# Designing a minibinder for translation initiation factor IF-3

The binder covers a surface of translation initiation factor IF-3, from a Clostridiales bacterium, that spans helices, strands and loops. It is rich in lysine and arginine, with aromatic side chains exposed among the charges.

Target sequence: MINEQIRVPQVRLVGSQGEALGIMSLSDARAKADEEGLDLVLLSPNAVPPVCKIMDYGKHKFDTIKKEKEAKKKQKVSEVKGMQLSMNIADNDMQFKAKNVRKFLTNGDKVKVSLRMFGRQLANPQMGLPIMQKFYEMLSDVCELTSKPEINGRQIVMVLSPKNTK

Starting binder, 86 residues: QEEFEGMDEEDLEWMLEEAAQDLKFIAAELNLSVELYPYEGERYLFIYDEDDNELLFFRFGEDEYEEMIEAMRALRRILREARRRQ

The binder's first helix runs from the target's R116, F118 and R154, past Q84, to F96 and K97. Its strands face the target helix bearing K61, F62 and K69, and its second helix reaches the target's D93. All structures and binding outcomes here are computed rather than measured.

1. Would D22N/F25Y/F46N/E54S be preferred over the starting design? No, neither is predicted to bind better, so the starting design stays. N22 holds the target's K97 by a hydrogen bond in place of a salt bridge, and Y25 keeps the phenylalanine's neighbours. N46 only grazes the target's F62, while S54 gives up a marginal contact with it.

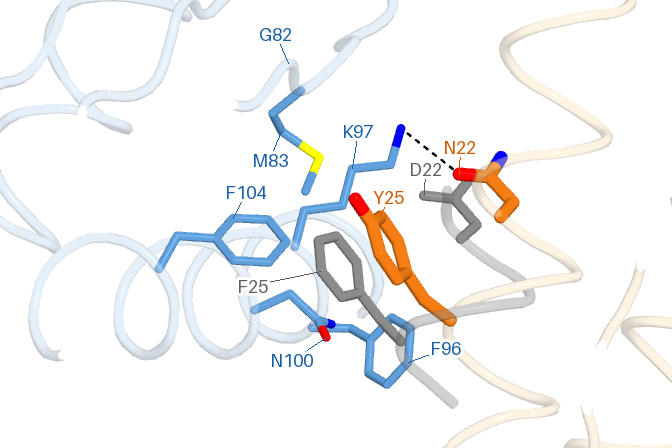
F25Y and D22N near target M83, F96, K97 and F104, with old side chains gray, new ones orange and target residues blue. These views use one predicted model apiece and draw its polar contacts as dashes; some don't hold up in repeat predictions, and the text doesn't count them.

2. Would E10Y/D22N/Y44A/E54Q be expected to raise or lower binding? Lower it, most likely. The changes remove the acids that pair with the target's R116 and K97, along with the ring lying against its K61. The variant cannot be placed reliably on the target, so its new contacts are unknown and no single change can be blamed.

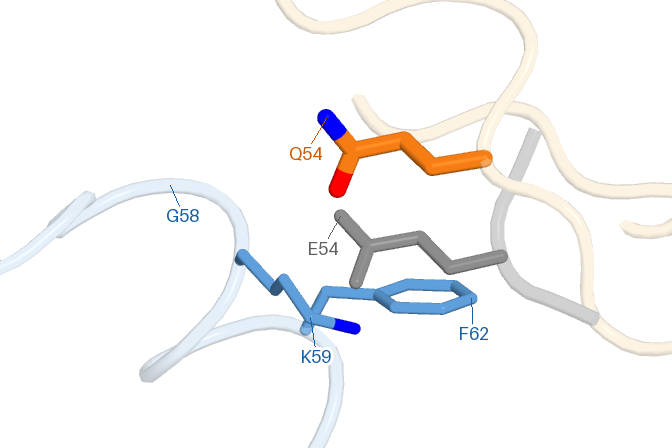
E54Q beside target G58, K59 and F62.

3. Should we worry that D22A/E35V/Y37Q/R83Y might wreck binding? Yes, binding is predicted to worsen greatly. In the starting binder, D22 and E35 form salt bridges with the target's K97 and K69, and Y37 rests against its I65 and K69. The variant finds no dependable position, perhaps because helix and sheet lose support together.

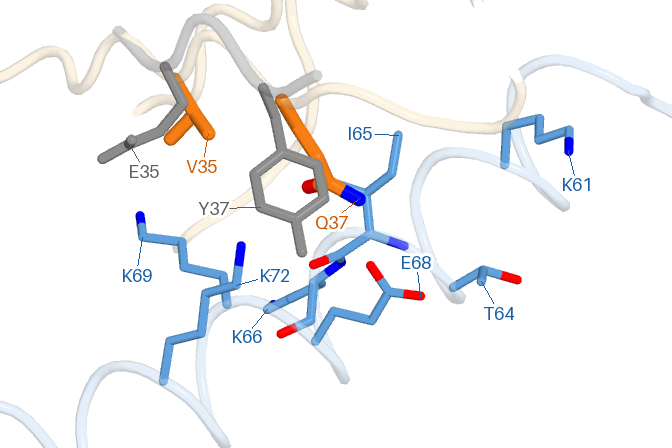
Y37Q and E35V, overlaid on the earlier design's pose, near target I65, K66 and K69.

4. Does F25L outperform the best design so far? No, they are predicted to perform alike, and the change is not kept. The binder's F25 touches the target's M83, F96, N100 and F104, whereas leucine reaches only F96 and N100. A smaller hydrophobic side chain seems to be enough for this patch.

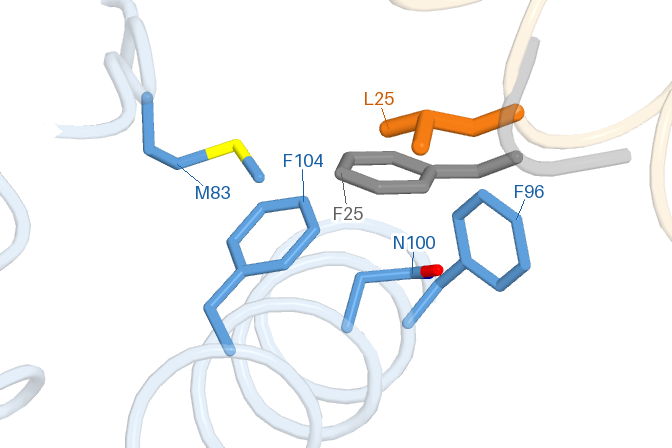
F25L among target M83, F96, N100 and F104.

5. If the binder carried D11E/E17I/E18M/R76E, would binding get stronger? No, it is predicted to weaken sharply, with no trustworthy pose. M18 cannot keep the salt bridge to the target's K97, and E76 puts an acid where arginine pairs with the target's D93. E11 keeps its charge, but the extra length may fit poorly against the target's R116 and R154.

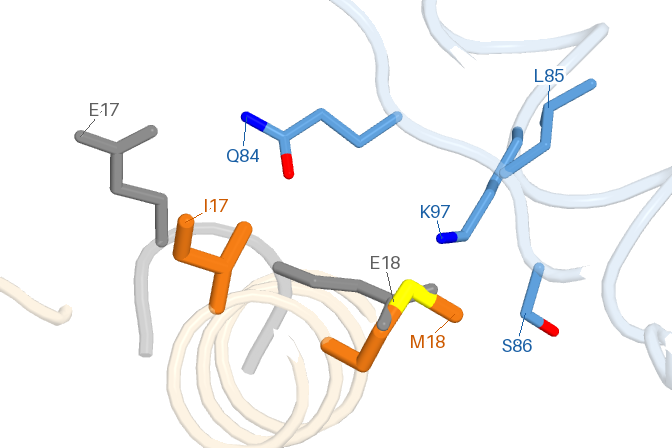
E18M and E17I near target Q84, S86 and K97.

6. Is D11S bad news for binding? Yes, predicted binding suffers badly. The binder's D11 bridges the target's R116 and R154 while lying against its F118. With serine, short and uncharged, the binder's placement becomes uncertain. Since this change comes alone, it suggests that the carboxylate between those arginines is an anchor.

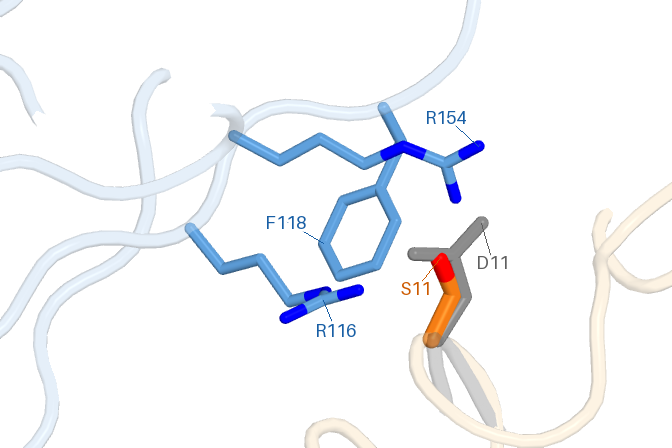
D11S, overlaid on the earlier design's pose, with target R116, F118 and R154.

7. Would E10A/Q21A/E29V/E35R be preferred over the best design so far? No, the starting design is predicted to bind far better. The variant discards the acids facing the target's R116, K99 and K69, and the glutamine that hydrogen-bonds to the target backbone at G82 and Q84. No clear pose emerges, and any of these losses could contribute.

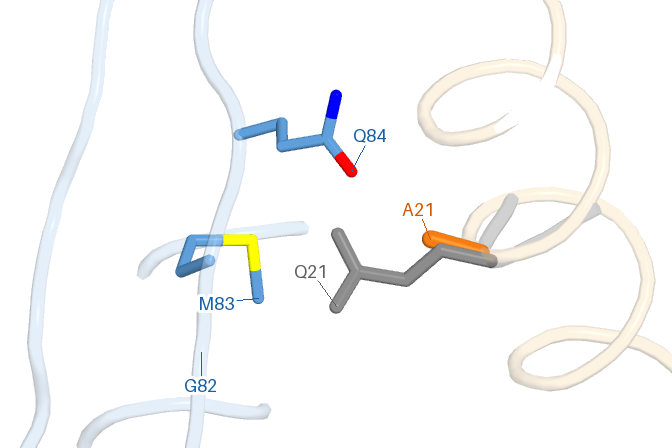
Q21A, overlaid on the earlier design's pose, beside target G82, M83 and Q84.

8. Would E10K be expected to raise or lower binding? Lower it, most likely. The binder's E10 forms a salt bridge with the target's R116, and lysine reverses its charge. Repulsion is a reasonable explanation, although the modelled position is too uncertain to show it.

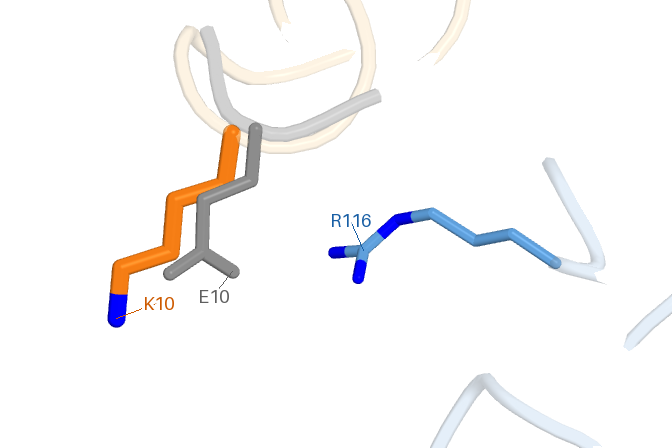
E10K with target R116.

9. Is there reason to fear that F25H harms binding? Yes, binding is predicted to worsen. Histidine keeps a ring but is more polar than the phenylalanine lying against the target's M83, F96 and F104. Its own contacts are unresolved, but since leucine is tolerated, hydrophobic character probably matters more here than ring shape.

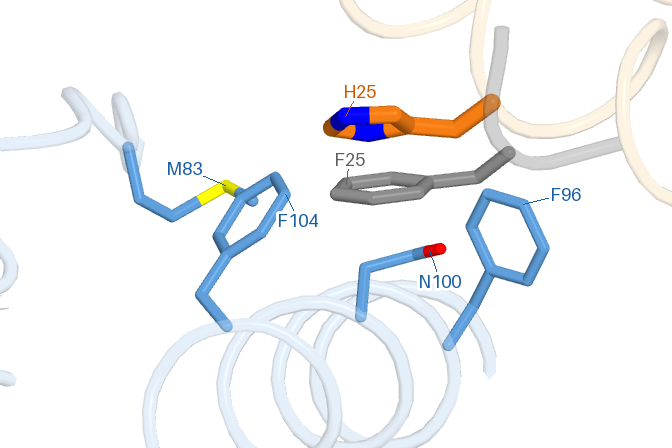
F25H among target M83, F96, N100 and F104.

10. Does E10Q/W14D/Y44I/F46L outperform the best design so far? No, its predicted binding is far weaker, and its placement is unclear. The binder's W14 spreads across the target's Q84, L115, R116 and F118, with a backbone hydrogen bond to Q84. Aspartate cannot cover that area. This is a plausible cause, but the variant also loses a charge and two other aromatic rings.

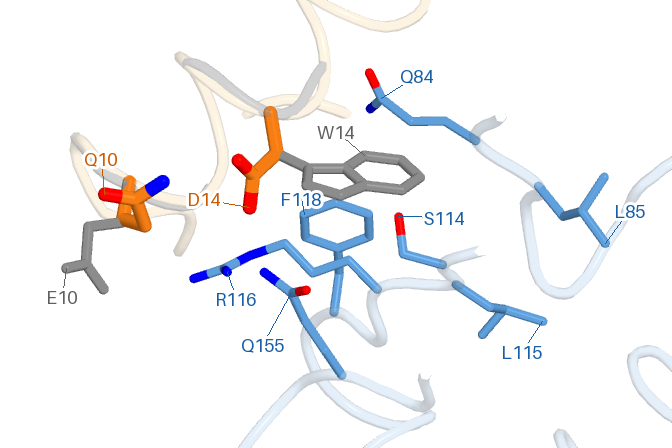
W14D and E10Q, overlaid on the earlier design's pose, near target Q84, L115, R116 and F118.

11. If the binder carried E18P/E29Y/Y44P/D52R, would binding get stronger? No, it is expected to weaken greatly. The acids paired with the target's K97, K99 and K66 all disappear, and prolines enter a helix and a strand, where they tend to disrupt backbone hydrogen bonding. Either effect could explain why no convincing complex is found.

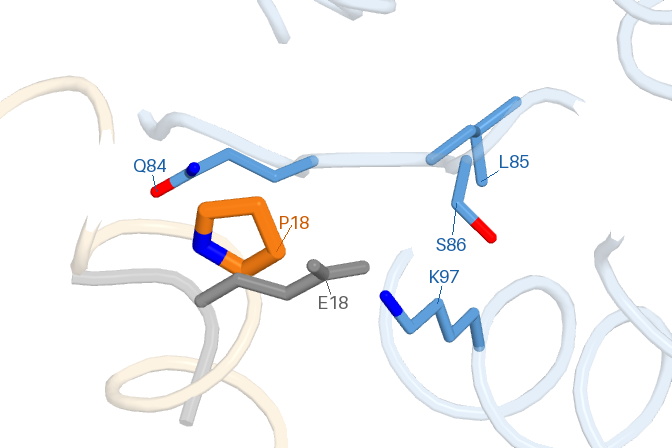
E18P, overlaid on the earlier design's pose, near target Q84 and K97.

12. Does F46Y spell trouble for binding? No, predicted binding rises, and this becomes the best design so far. Tyrosine preserves the ring contact with the target's F62, while the binder's Y37 gains a hydrogen bond to the target backbone at G58. The added hydroxyl shows no hydrogen bond of its own to the target, so it may help by subtly reseating the sheet.

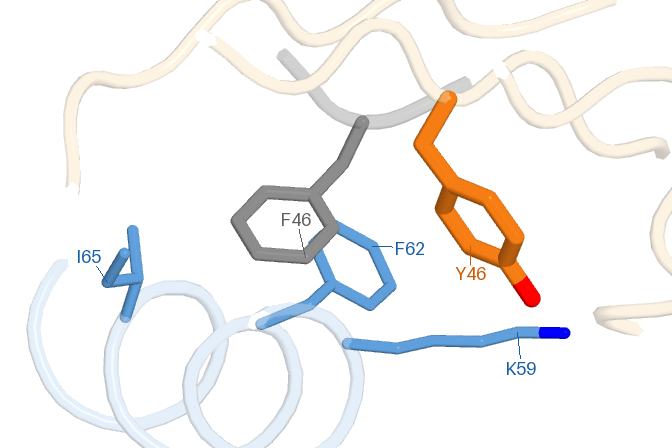
F46Y beside target K59, F62 and I65.

13. Would adding F25Y/E35T/Y39F/F57W give a design preferred over the best so far? No, the design with F46Y alone is predicted to bind better. Y25 adds a hydrogen bond to the target's G82 backbone, and the binder's F39 and W57 keep the existing neighbours. However, T35 trades a salt bridge to the target's K69 for contact with its F62. The binder also loses D52's salt bridge to target K66 and Y37's bond to target G58. These losses may outweigh the new hydrogen bonds here and elsewhere.

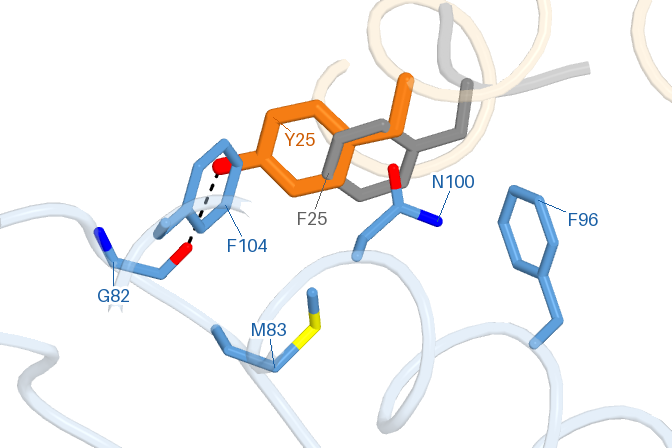
F25Y with target G82, M83, F96, N100 and F104.

14. Would E18D/F25L/I26L/R76M be expected to raise or lower binding? Raise it, most likely, and all four changes carry forward. The shorter D18 still pairs with the target's K97, while the binder's L25, L26 and now D22 lie against the target's F96. M76 gives up the salt bridge to target D93, and the binder's M15 leaves target F118. A better fit around F96 may compensate, but no change can be credited individually.

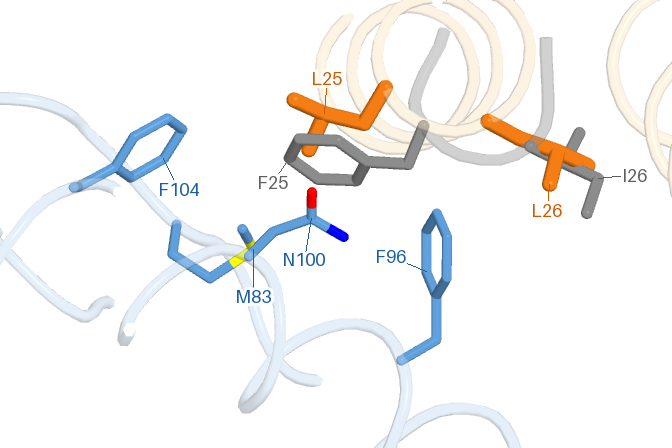
F25L and I26L near target M83, F96, N100 and F104.

15. Should we worry that Y48F might damage binding? Yes, it is predicted to worsen, so tyrosine stays. The binder's Y48 only brushes the target's K69; phenylalanine makes no lasting contact, and the binder's F57 loses touch with target K59. Such small differences explain little, though a polar group may suit this position near the target's lysines.

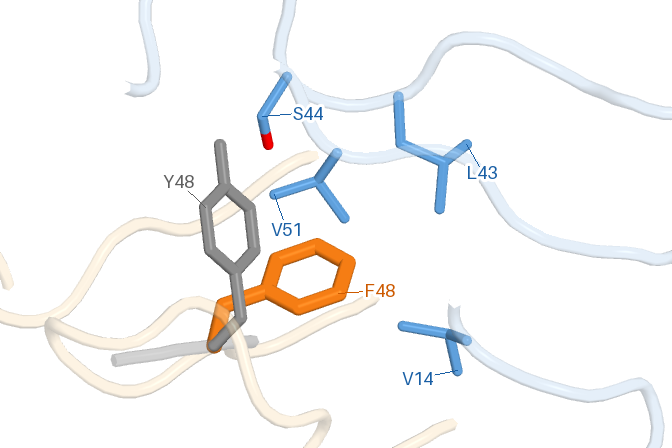
Y48F, with the old binder overlaid on the new pose, near target V14, L43, S44 and V51.

16. Does L79Y outperform the best design so far? No, their predicted binding is similar, and leucine stays. Neither side chain at this position in the binder's second helix makes sustained contact with the target, which probably explains the lack of effect.

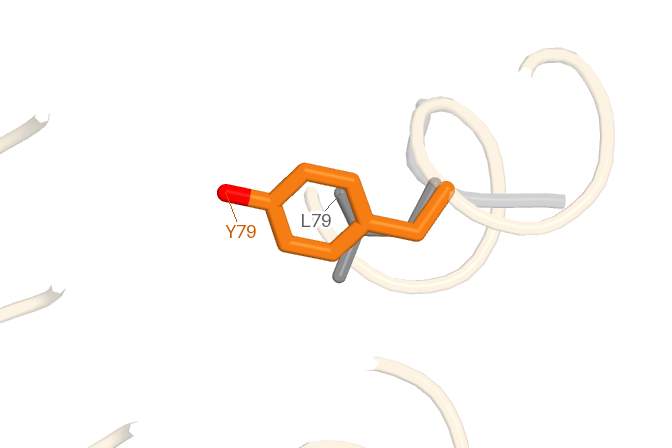
L79Y, with no target residue close enough to be drawn.

17. If the binder carried Y39F/E42R/Y48E/F57R, would binding get stronger? Yes, it is predicted to strengthen, and all four changes are kept. In place of tyrosine's faint contact, E48 forms salt bridges with the target's K59 and K66 and meets its F62, despite lying near its acidic D63. R57 exchanges contact with target K59 for a salt bridge to target D56. F39 keeps the target's Y57 and trades its G58 and K61 for I2, while R42 has no steady partner. The new charge pairs may drive the gain, though none is tested alone and the binder's E54 loses its own bridge to K59.

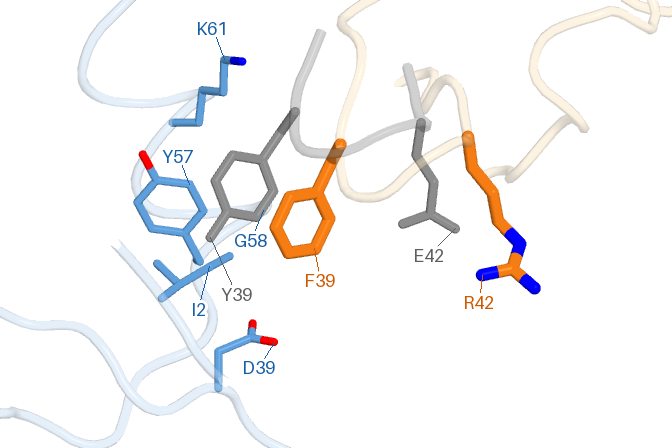
Y39F and E42R near target I2, D39, Y57, G58 and K61.

18. Is E10P/D18N/L26R/E35H bad news for binding? Yes, predicted binding suffers greatly, and the variant is dropped. P10 scarcely reaches the target's R116, N18 holds its K97 by only a hydrogen bond, and H35 no longer pairs with its K69. R26 brings a charge against the target's hydrophobic F96, and the binder's W14 loses part of its hold. The lost salt bridges probably contribute, but their effects cannot be separated.

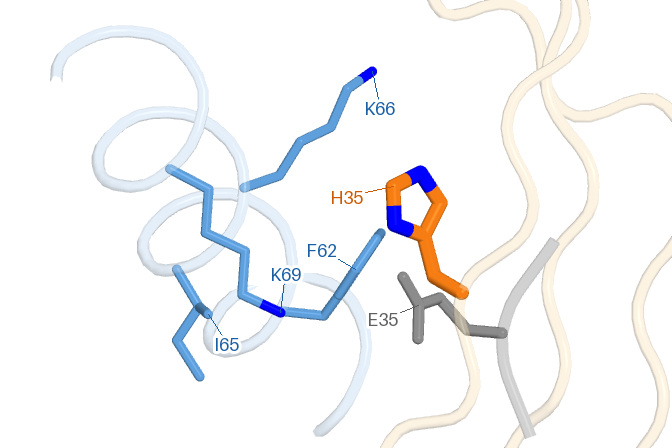
E35H beside target F62, I65, K66 and K69.

The best design overall is variant 17, which carries E18D/F25L/I26L/Y39F/E42R/F46Y/Y48E/F57R/R76M. It is predicted to bind far better than the starting design, with a confidently modelled interface.

Final sequence: QEEFEGMDEEDLEWMLEDAAQDLKLLAAELNLSVELYPFEGRRYLYIEDEDDNELLRFRFGEDEYEEMIEAMRALMRILREARRRQ

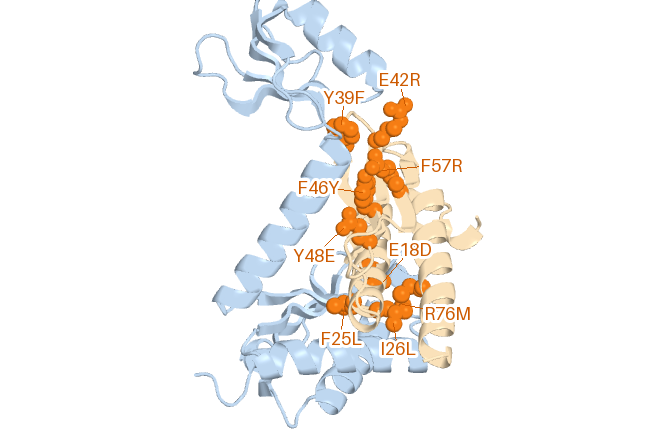
The whole final complex, with the target pale blue, the binder pale orange and side chains that differ from the start as orange spheres.

The predictions favor a binder that meets this target's basic residues with acids and covers its aromatic patches with hydrophobic side chains. On the first helix, the clearest evidence supports D11 between the target's R116 and R154, with E10 also facing R116. Acids at binder positions 18 and 22 pair with target K97, and E29 with target K99, although N22 is tolerated in one combination. The binder's W14 supplies broad contact from target Q84 to F118, and its Q21 bonds to the target backbone. Leucines at binder positions 25 and 26 suit the patch around target F96.

On the sheet, the predictions favor Y46 against the target's F62, with Y37 lying along the same target helix. The best design also matches E35 to target K69, E48 to target K59 and K66, and R57 to target D56, though these positions take or lose their charges only in combined changes.

The predictions argue against serine at binder position 11, a positive charge at 10, histidine at 25 and phenylalanine at 48. With less certainty about the individual causes, they also argue against shrinking W14, putting proline into the contacting helix or strands, and removing several interface acids at once.